Target sequence, GTP cyclohydrolase 1 from Actinomycetota (possibly a single domain): MSVDVERVQAAVRELLLAIGEDPDRDGLIDTPARVARSYAEIFSGLDEDPGEHLEKVFDVGHQEMVLVRDIPVYSMCEHHLLPFHGVAHVGYIPGADGRVTGLSKLARLVEGYAHRPQVQERLTTQVAEAIYERLGATGVIVVVEAEHLCMSMRGVRKPGSRTVTSAVRGTMHDPATRAEAMSLVR

Starting binder sequence, an 88-residue minibinder: GRYEEQIRRLPGMSKEELEDVLEIFIIKAAAALGTAIDPREVAAQNTKASMQAYILRLLRGFEGDPELYAEMLNFAFKVIDAIEERSR

Co-folded model of the target and the binder:
Amino acid sequence: MSVDVERVQAAVRELLLAIGEDPDRDGLIDTPARVARSYAEIFSGLDEDPGEHLEKVFDVGHQEMVLVRDIPVYSMCEHHLLPFHGVAHVGYIPGADGRVTGLSKLARLVEGYAHRPQVQERLTTQVAEAIYERLGATGVIVVVEAEHLCMSMRGVRKPGSRTVTSAVRGTMHDPATRAEAMSLVR
Amino acid sequence: GRYEEQIRRLPGMSKEELEDVLEIFIIKAAAALGTAIDPREVAAQNTKASMQAYILRLLRGFEGDPELYAEMLNFAFKVIDAIEERSR
Repeated sequence: MSVDVERVQAAVRELLLAIGEDPDRDGLIDTPARVARSYAEIFSGLDEDPGEHLEKVFDVGHQEMVLVRDIPVYSMCEHHLLPFHGVAHVGYIPGADGRVTGLSKLARLVEGYAHRPQVQERLTTQVAEAIYERLGATGVIVVVEAEHLCMSMRGVRKPGSRTVTSAVRGTMHDPATRAEAMSLVR
Repeated sequence: GRYEEQIRRLPGMSKEELEDVLEIFIIKAAAALGTAIDPREVAAQNTKASMQAYILRLLRGFEGDPELYAEMLNFAFKVIDAIEERSR
């Protein structure tokens, strides 16, 4: 059990008091409970190994590159606990055994790592490593494009900016192969 | 044909197994054509008719080989039918 809903609720009430609000006012009376329930979902990845979603595989005869684009990413930046959100693009070349995984399993893999306090670069790397190691892919590329609300809402306030991170493994270190994958996802 | 063994196995599969079969079919077809899949587009196909329309769009690149195209379409539509039967 990773998220203690009662402790989160108490902490959110204290946070409201600390910022100078009245947690008993009409608009905030239920906010601690709502935040606590939402955090159980938002941080559900802390209590799992997302790579386990890749255990169910199919042996296909093809070695062609598999490309999946626009996988939703919603995560929390560990620096300020403010969201970052965007998409992940995944490309992999099946290994010699020809293993592929389903679209829903890839989405759950990404979601599992995203549902943690995160750094975008680490999220990108964790997804790529899981595909490379657990699925046994010959090459992997993962690209995450996301807007960080800490950049949009505070500090320099650059709304609309996107951060792009990538991780490559195996044959995706070859520039021509990587360029082909990138051209097909956009 | 190319899918005869797989078609014979469909009656014994659960809904979840059939959904996996359809997903892998989509992945293999897209990979053979060199096209990327948007999983949100696939997930949005909530009816038999919408999934059939999606499959027609997906397989358009195979129309140059009419026998393969017909076999792929027949297989995908049989899987979709089987999923709908399990949904009652």

The site on the target includes a strand running from Val66 to Pro72, loops around Phe58 and Thr101, and a helix bearing Leu103 and Ala107. The binder faces it with helix 2, the start of helix 3 and the loop between them. All structures and binding outcomes here are computed rather than measured. Each round makes substitutions in the template, the best design so far, beginning with the starting binder.

## Round 1: E16K and K28F

In binder helix 2, Glu16 grazes the target's Lys56 and Lys105, while Lys28 rests against target Val60. Is the E16K/K28F variant predicted to outperform the template at binding?

Result: No, it underperforms. It cannot be placed reliably on the target, so there are no contacts to explain the loss or single out either substitution. The template stays.

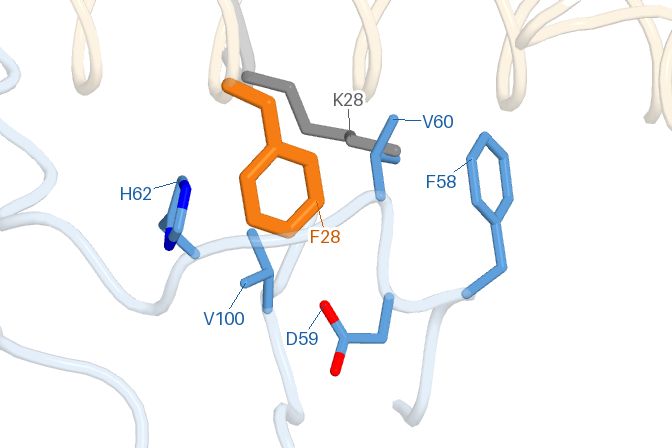
K28F near target Phe58, Val60 and His62, with the old side chain in gray, the new one in orange and target residues in blue. The close-ups each come from a single predicted structure, whose polar contacts are dashed; a bond that most other predictions lack is treated as absent in the text.

## Round 2: I27L and A31Y

Binder Ile27, in helix 2, lies against the target's Val66, Gly102 and Leu103, and binder Ala31 just reaches target Glu64, Met65 and Val66. How do I27L and A31Y alter the modelled interaction?

Result: It is diminished, and both are dropped. Tyr31 meets target Glu64, Met65 and Leu184 and hydrogen-bonds to Glu180, but Leu27 keeps only Val66. Binder Asp20 loses its salt bridge to target Lys56, and binder Ile37 its backbone hydrogen bond to target Leu67. Leucine's different branching or tyrosine's bulk may shift the binder.

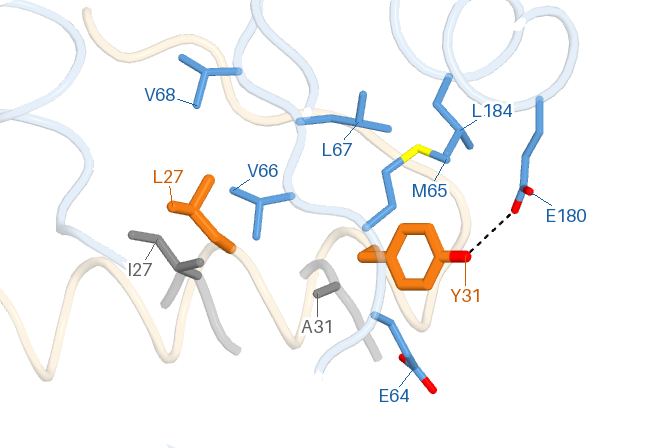
I27L and A31Y beside target Glu64, Met65, Val66, Glu180 and Leu184.

## Round 3: E16D and D20N

In helix 2, binder Asp20 forms a salt bridge with target Lys56 and touches Phe58, while binder Glu16 skims target Lys56 and Lys105. Is predicted binding lower or higher after E16D and D20N?

Result: Lower, so the template stands. Asn20 keeps the Phe58 contact but, being neutral, loses the salt bridge, and the shorter Asp16 has no lasting partner. Weaker attraction to the target's lysines is a likely cause.

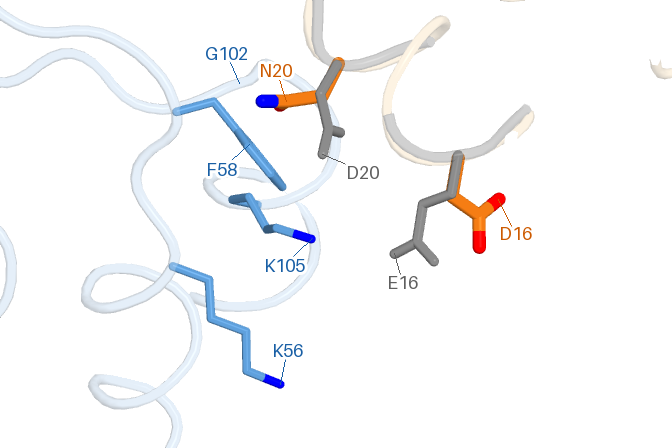
E16D and D20N with target Lys56, Phe58 and Lys105.

## Round 4: D20Q and E23D

Binder Glu23 lies against target Leu103 and hydrogen-bonds to its backbone and to Ser104. A helical turn away, binder Asp20 engages target Lys56 and Phe58. Do D20Q and E23D strengthen or weaken the modelled complex?

Result: They weaken it greatly and are discarded. No dependable bound structure emerges, so any explanation is tentative: aspartate may be too short for Glu23's hydrogen bonds, and glutamine lacks Asp20's charge.

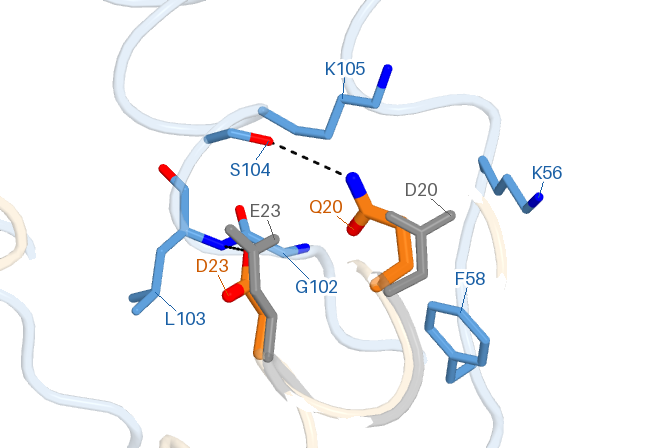
D20Q and E23D with target Lys56, Phe58, Leu103 and Ser104.

## Round 5: P39F

Binder Pro39, at the start of helix 3, touches the target's Val68 and Ile71. Does P39F give better predicted affinity than the template has?

Result: Yes, far better, and this variant becomes the template. Phe39 keeps both contacts, adds target Pro72, Leu103 and Ala107, and makes a backbone hydrogen bond with target Arg69. Nearby contacts rearrange too, with binder Ile37 now reaching target Val68. Two effects probably contribute: the ring fills a hydrophobic space between the target's strand and helix, and replacing proline supplies a backbone NH that can donate a hydrogen bond.

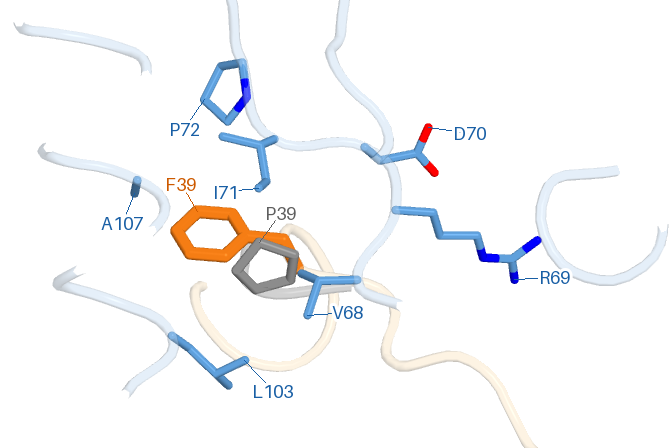
P39F among target Val68, Arg69, Ile71, Pro72, Leu103 and Ala107.

## Round 6: I24M and I27F

In the template's helix 2, Ile24 touches target Phe58, and Ile27 sits against target Val66, Gly102 and Leu103. Is the I24M/I27F variant expected to outperform the template at binding?

Result: No, it underperforms by a wide margin and is set aside. Yet Met24 adds target Val100 and Thr101, and Phe27 adds target Val68 and Thr101, while binder Ala36 loses target Leu67. These contacts do not readily explain so large a drop, though crowding is possible. Touching more residues need not mean fitting better.

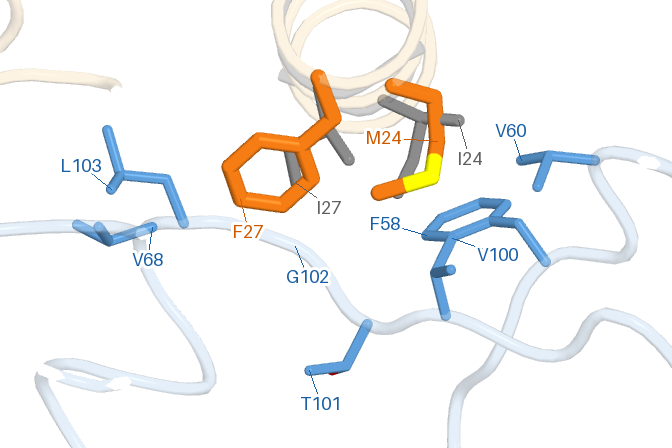
I24M and I27F near target Phe58, Val68, Val100, Thr101 and Leu103.

## Round 7: I27H and A36F

Binder Ala36, in the loop, contacts target Leu67 and Leu184, while binder Ile27 covers target Val66, Gly102 and Leu103. What do I27H and A36F do to the computed interaction?

Result: It is sharply diminished, and neither is kept. His27 retains only Val66, and Phe36 trades Leu184 for target Arg69. Binder Phe39 loses target Val68, and a new salt bridge from binder Glu17 to target Lys56 does not compensate. Polar histidine may suit the nonpolar patch poorly, though the bulk of Phe36 could also matter.

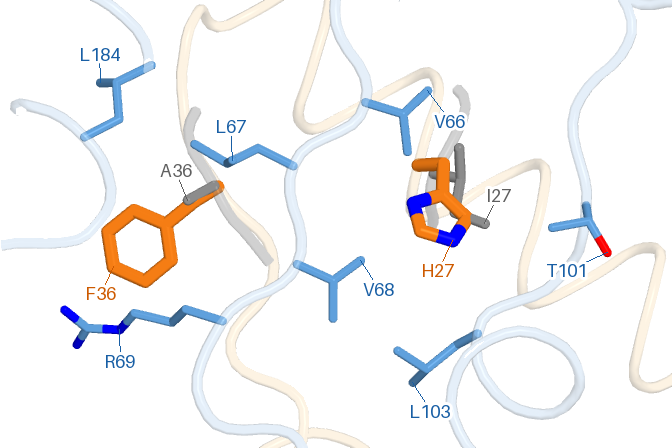
I27H and A36F with target Val66, Leu67, Arg69, Leu103 and Leu184.

## Round 8: F39D

Binder Phe39 nestles among target Val68, Ile71, Pro72, Leu103 and Ala107, its backbone bonded to that of Arg69. After F39D, is computed binding lower or higher?

Result: Lower, so Phe39 stays. Asp39 preserves the backbone bond but otherwise touches only Ile71, while binder Ala31 picks up target His62. A short, charged side chain probably leaves the hydrophobic pocket unfilled.

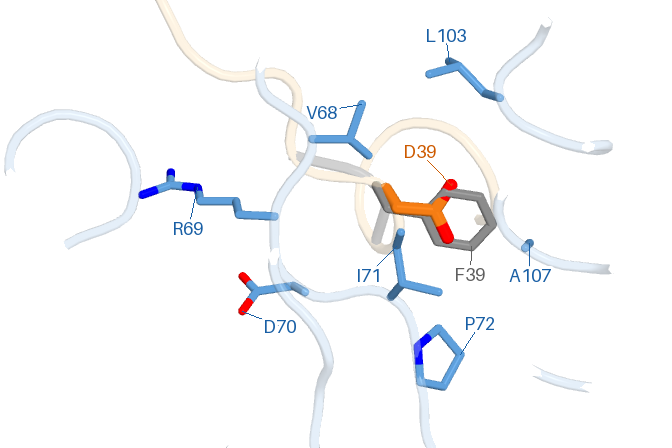
F39D among target Val68, Arg69, Ile71, Leu103 and Ala107.

## Round 9: I37W and D38N

In the binder's loop, Ile37 makes backbone hydrogen bonds with target Leu67 and Arg69 and touches Val68 and Leu103. Binder Asp38 forms a salt bridge with target Arg69, close to the like-charged Asp70. Do I37W and D38N strengthen or weaken the predicted complex?

Result: They weaken it severely, and the template holds. The variant's position on the target is too uncertain to assign contacts. Tryptophan may be too large to let the backbones pair, and asparagine cannot keep the salt bridge.

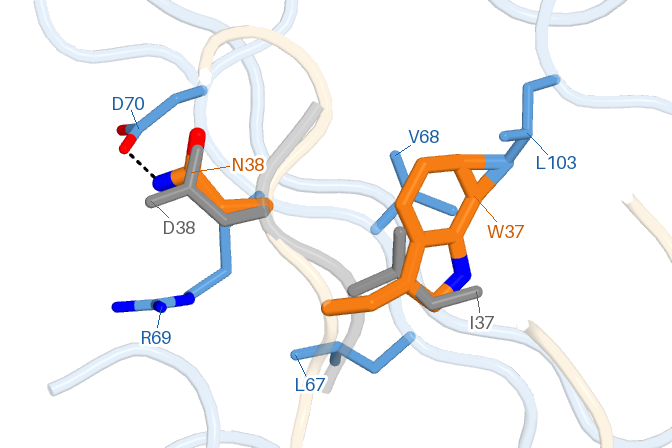
I37W and D38N beside target Leu67, Val68, Arg69, Asp70 and Leu103.

## Round 10: F39H

The ring of binder Phe39 spans from target Val68, Ile71 and Pro72 across to Leu103 and Ala107. Does F39H improve on the template's expected affinity?

Result: No, predicted affinity is poorer, and Phe39 is retained. His39 keeps the backbone bond to target Arg69, but of the pocket residues it reaches only Ile71 and Ala107. As Asp39 also keeps that bond, phenylalanine's advantage over both appears to lie in its larger, nonpolar side chain.

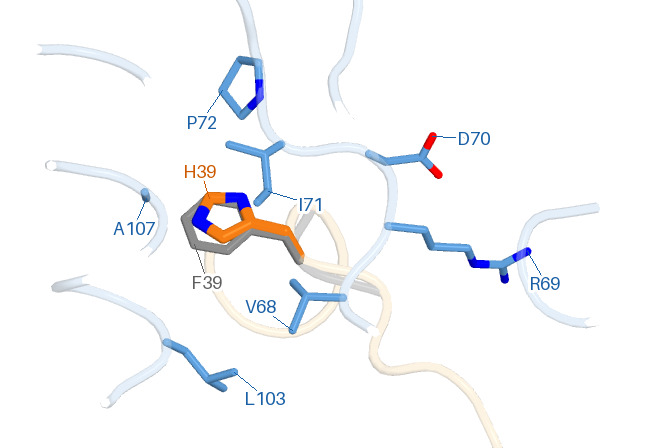
F39H with target Arg69, Ile71, Pro72, Leu103 and Ala107.

## Round 11: I37Q

Binder Ile37 leans on target Val68 and Leu103 while its backbone pairs with Leu67 and Arg69. Is the I37Q variant predicted to outperform the template?

Result: No, it falls far short and is dropped. Gln37 keeps the backbone bonds but loses both hydrophobic contacts. Binder Phe39 also loses target Val68, although binder Lys28 gains target His62. This lone substitution suggests that backbone pairing needs the support of a nonpolar side chain here.

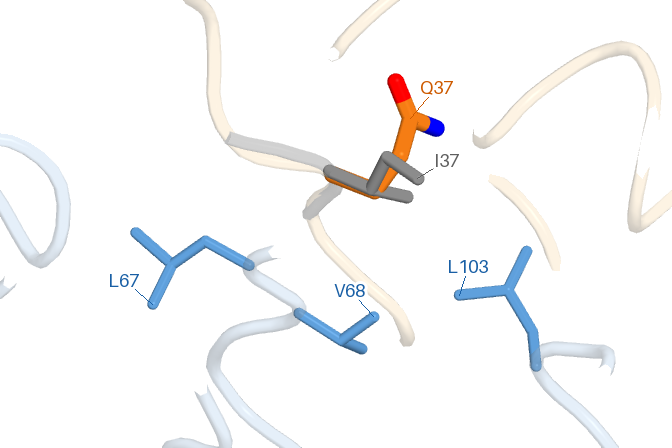
I37Q beside target Leu67, Val68 and Leu103.

## Round 12: I37R and D38Y

Binder Ile37 links the target's strand with Leu103, and binder Asp38 pairs with the charge of target Arg69. How do I37R and D38Y change the modelled interaction?

Result: It is greatly diminished, so the template is unchanged. With no trustworthy bound arrangement, the cause can only be inferred. Arg37 would bring charge to a nonpolar surface, and Tyr38 would forfeit the salt bridge.

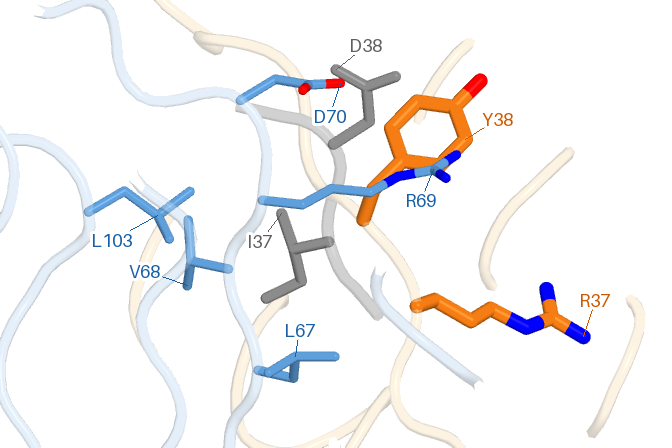
I37R and D38Y, overlaid on the template's pose, near target Leu67, Val68, Arg69, Asp70 and Leu103.

## Round 13: A32R and I37V

Binder Ala32, in helix 2, has no consistent target contact, whereas binder Ile37 touches target Val68 and Leu103 and bonds to the strand's backbone. Is predicted binding lower or higher after A32R and I37V?

Result: Higher, and both join Phe39 in the template. Val37 keeps the backbone bonds and Leu103, and Arg32 just brushes target Glu64. Target Val68 now contacts binder Ile27 instead of binder positions 37 and 39. The smaller, still β-branched valine may let the binder settle better, or arginine may add attraction to Glu64, but neither effect is isolated.

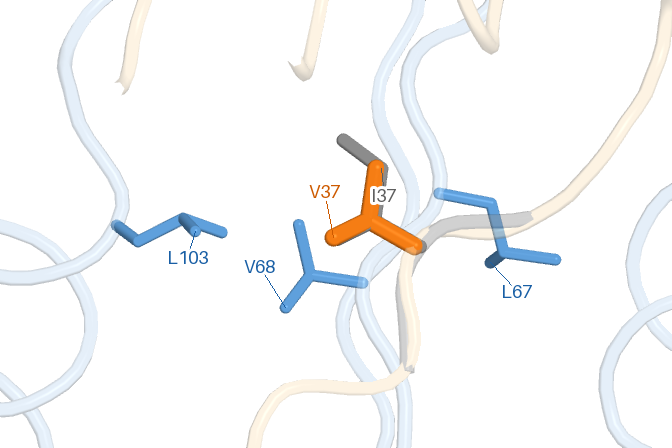
I37V beside target Leu67, Val68 and Leu103.

## Round 14: K28F and D38Q

In this template, binder Lys28 touches target His62 and forms a salt bridge with Asp59. Binder Asp38 forms another with target Arg69, near Asp70. Do K28F and D38Q strengthen or weaken the computed complex?

Result: They weaken it and are not carried forward. Phe28 lies against target Val60 and His62, and Gln38 still touches Arg69, but both salt bridges are gone. Losing one or both may outweigh any relief of repulsion from Asp70.

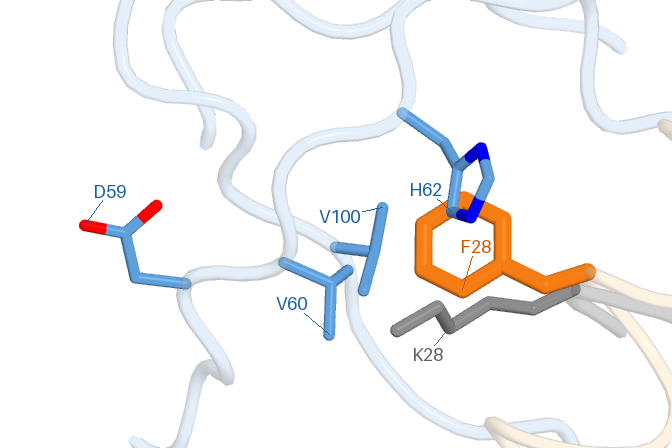
K28F near target Asp59, Val60 and His62.

## Round 15: I24N and R40N

Binder Ile24 rests on target Phe58 and Thr101, and binder Arg40, in helix 3, forms a salt bridge with target Asp70. Do I24N and R40N give better modelled affinity than the template has?

Result: No, modelled affinity is far poorer, and the template remains. Asn24 leaves its former partners to touch target Asp59 and hydrogen-bond to the Gly102 backbone, while Asn40 scarcely reaches Asp70. Lost hydrophobic packing, the lost salt bridge or both could account for the drop.

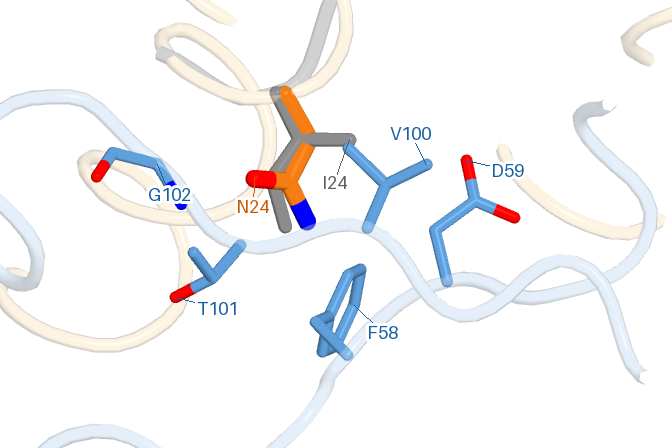
I24N with target Phe58, Asp59, Thr101 and Gly102.

## Round 16: K28L and T35I

Binder Lys28 pairs with target Asp59 and touches His62, while Thr35, in the binder's loop, lightly meets target Leu184. Is the K28L/T35I variant expected to outperform the template?

Result: No, they perform about alike, and the template is kept. Leu28 gives up the salt bridge and contacts target Val60 and His62. Ile35 has no persistent partner, and binder Ile27 loses target Val68. The Asp59 salt bridge thus seems replaceable, hinting that the loss in round 14 comes from D38Q or the bulk of Phe28.

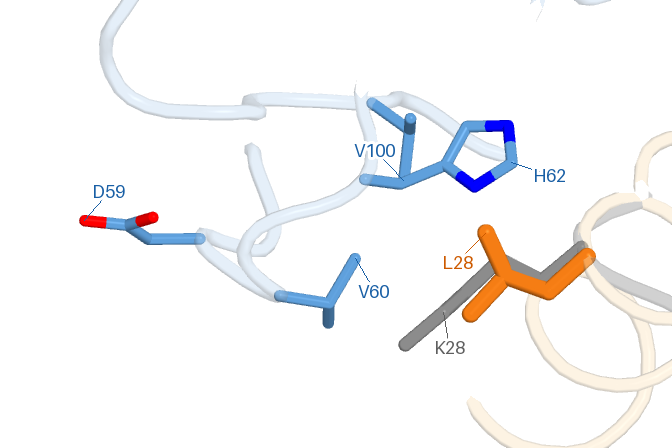
K28L near target Asp59, Val60 and His62.

## What the target wants

The best design overall comes from round 13. It carries A32R, I37V and P39F and is predicted to bind far better than the starting binder.

Final sequence: GRYEEQIRRLPGMSKEELEDVLEIFIIKAAARLGTAVDFREVAAQNTKASMQAYILRLLRGFEGDPELYAEMLNFAFKVIDAIEERSR

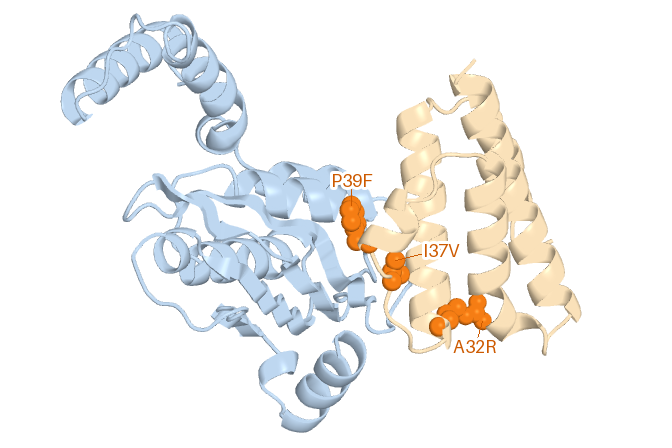
The whole final complex, with the target in pale blue, the binder in pale orange and side chains that differ from the start as orange spheres.

The predictions favor a binder whose backbone at positions 37 and 39 pairs with the target's strand at Leu67 and Arg69. Single substitutions support a large nonpolar ring at 39, where phenylalanine beats proline, aspartate and histidine, and a nonpolar side chain at 37, where isoleucine beats glutamine. Valine also serves at 37, at least alongside Arg32.

Evidence elsewhere comes from paired substitutions and is less certain. It favors isoleucine at binder positions 24 and 27, against target Phe58, Val66 and Leu103, and glutamate at 23 to hydrogen-bond with target Leu103 and Ser104. It also favors matching charges: in the final design, binder Glu16 pairs with target Lys105 and Arg108, binder Asp20 with target Lys105, binder Asp38 with target Arg69, and binder Arg40 with target Asp70. Binder positions 28 and 35 appear more tolerant.

The predictions disfavor polar side chains at binder positions 24, 27, 37 and 39, bulky replacements at 27 and 37, and shortening or neutralizing the binder's interface acids.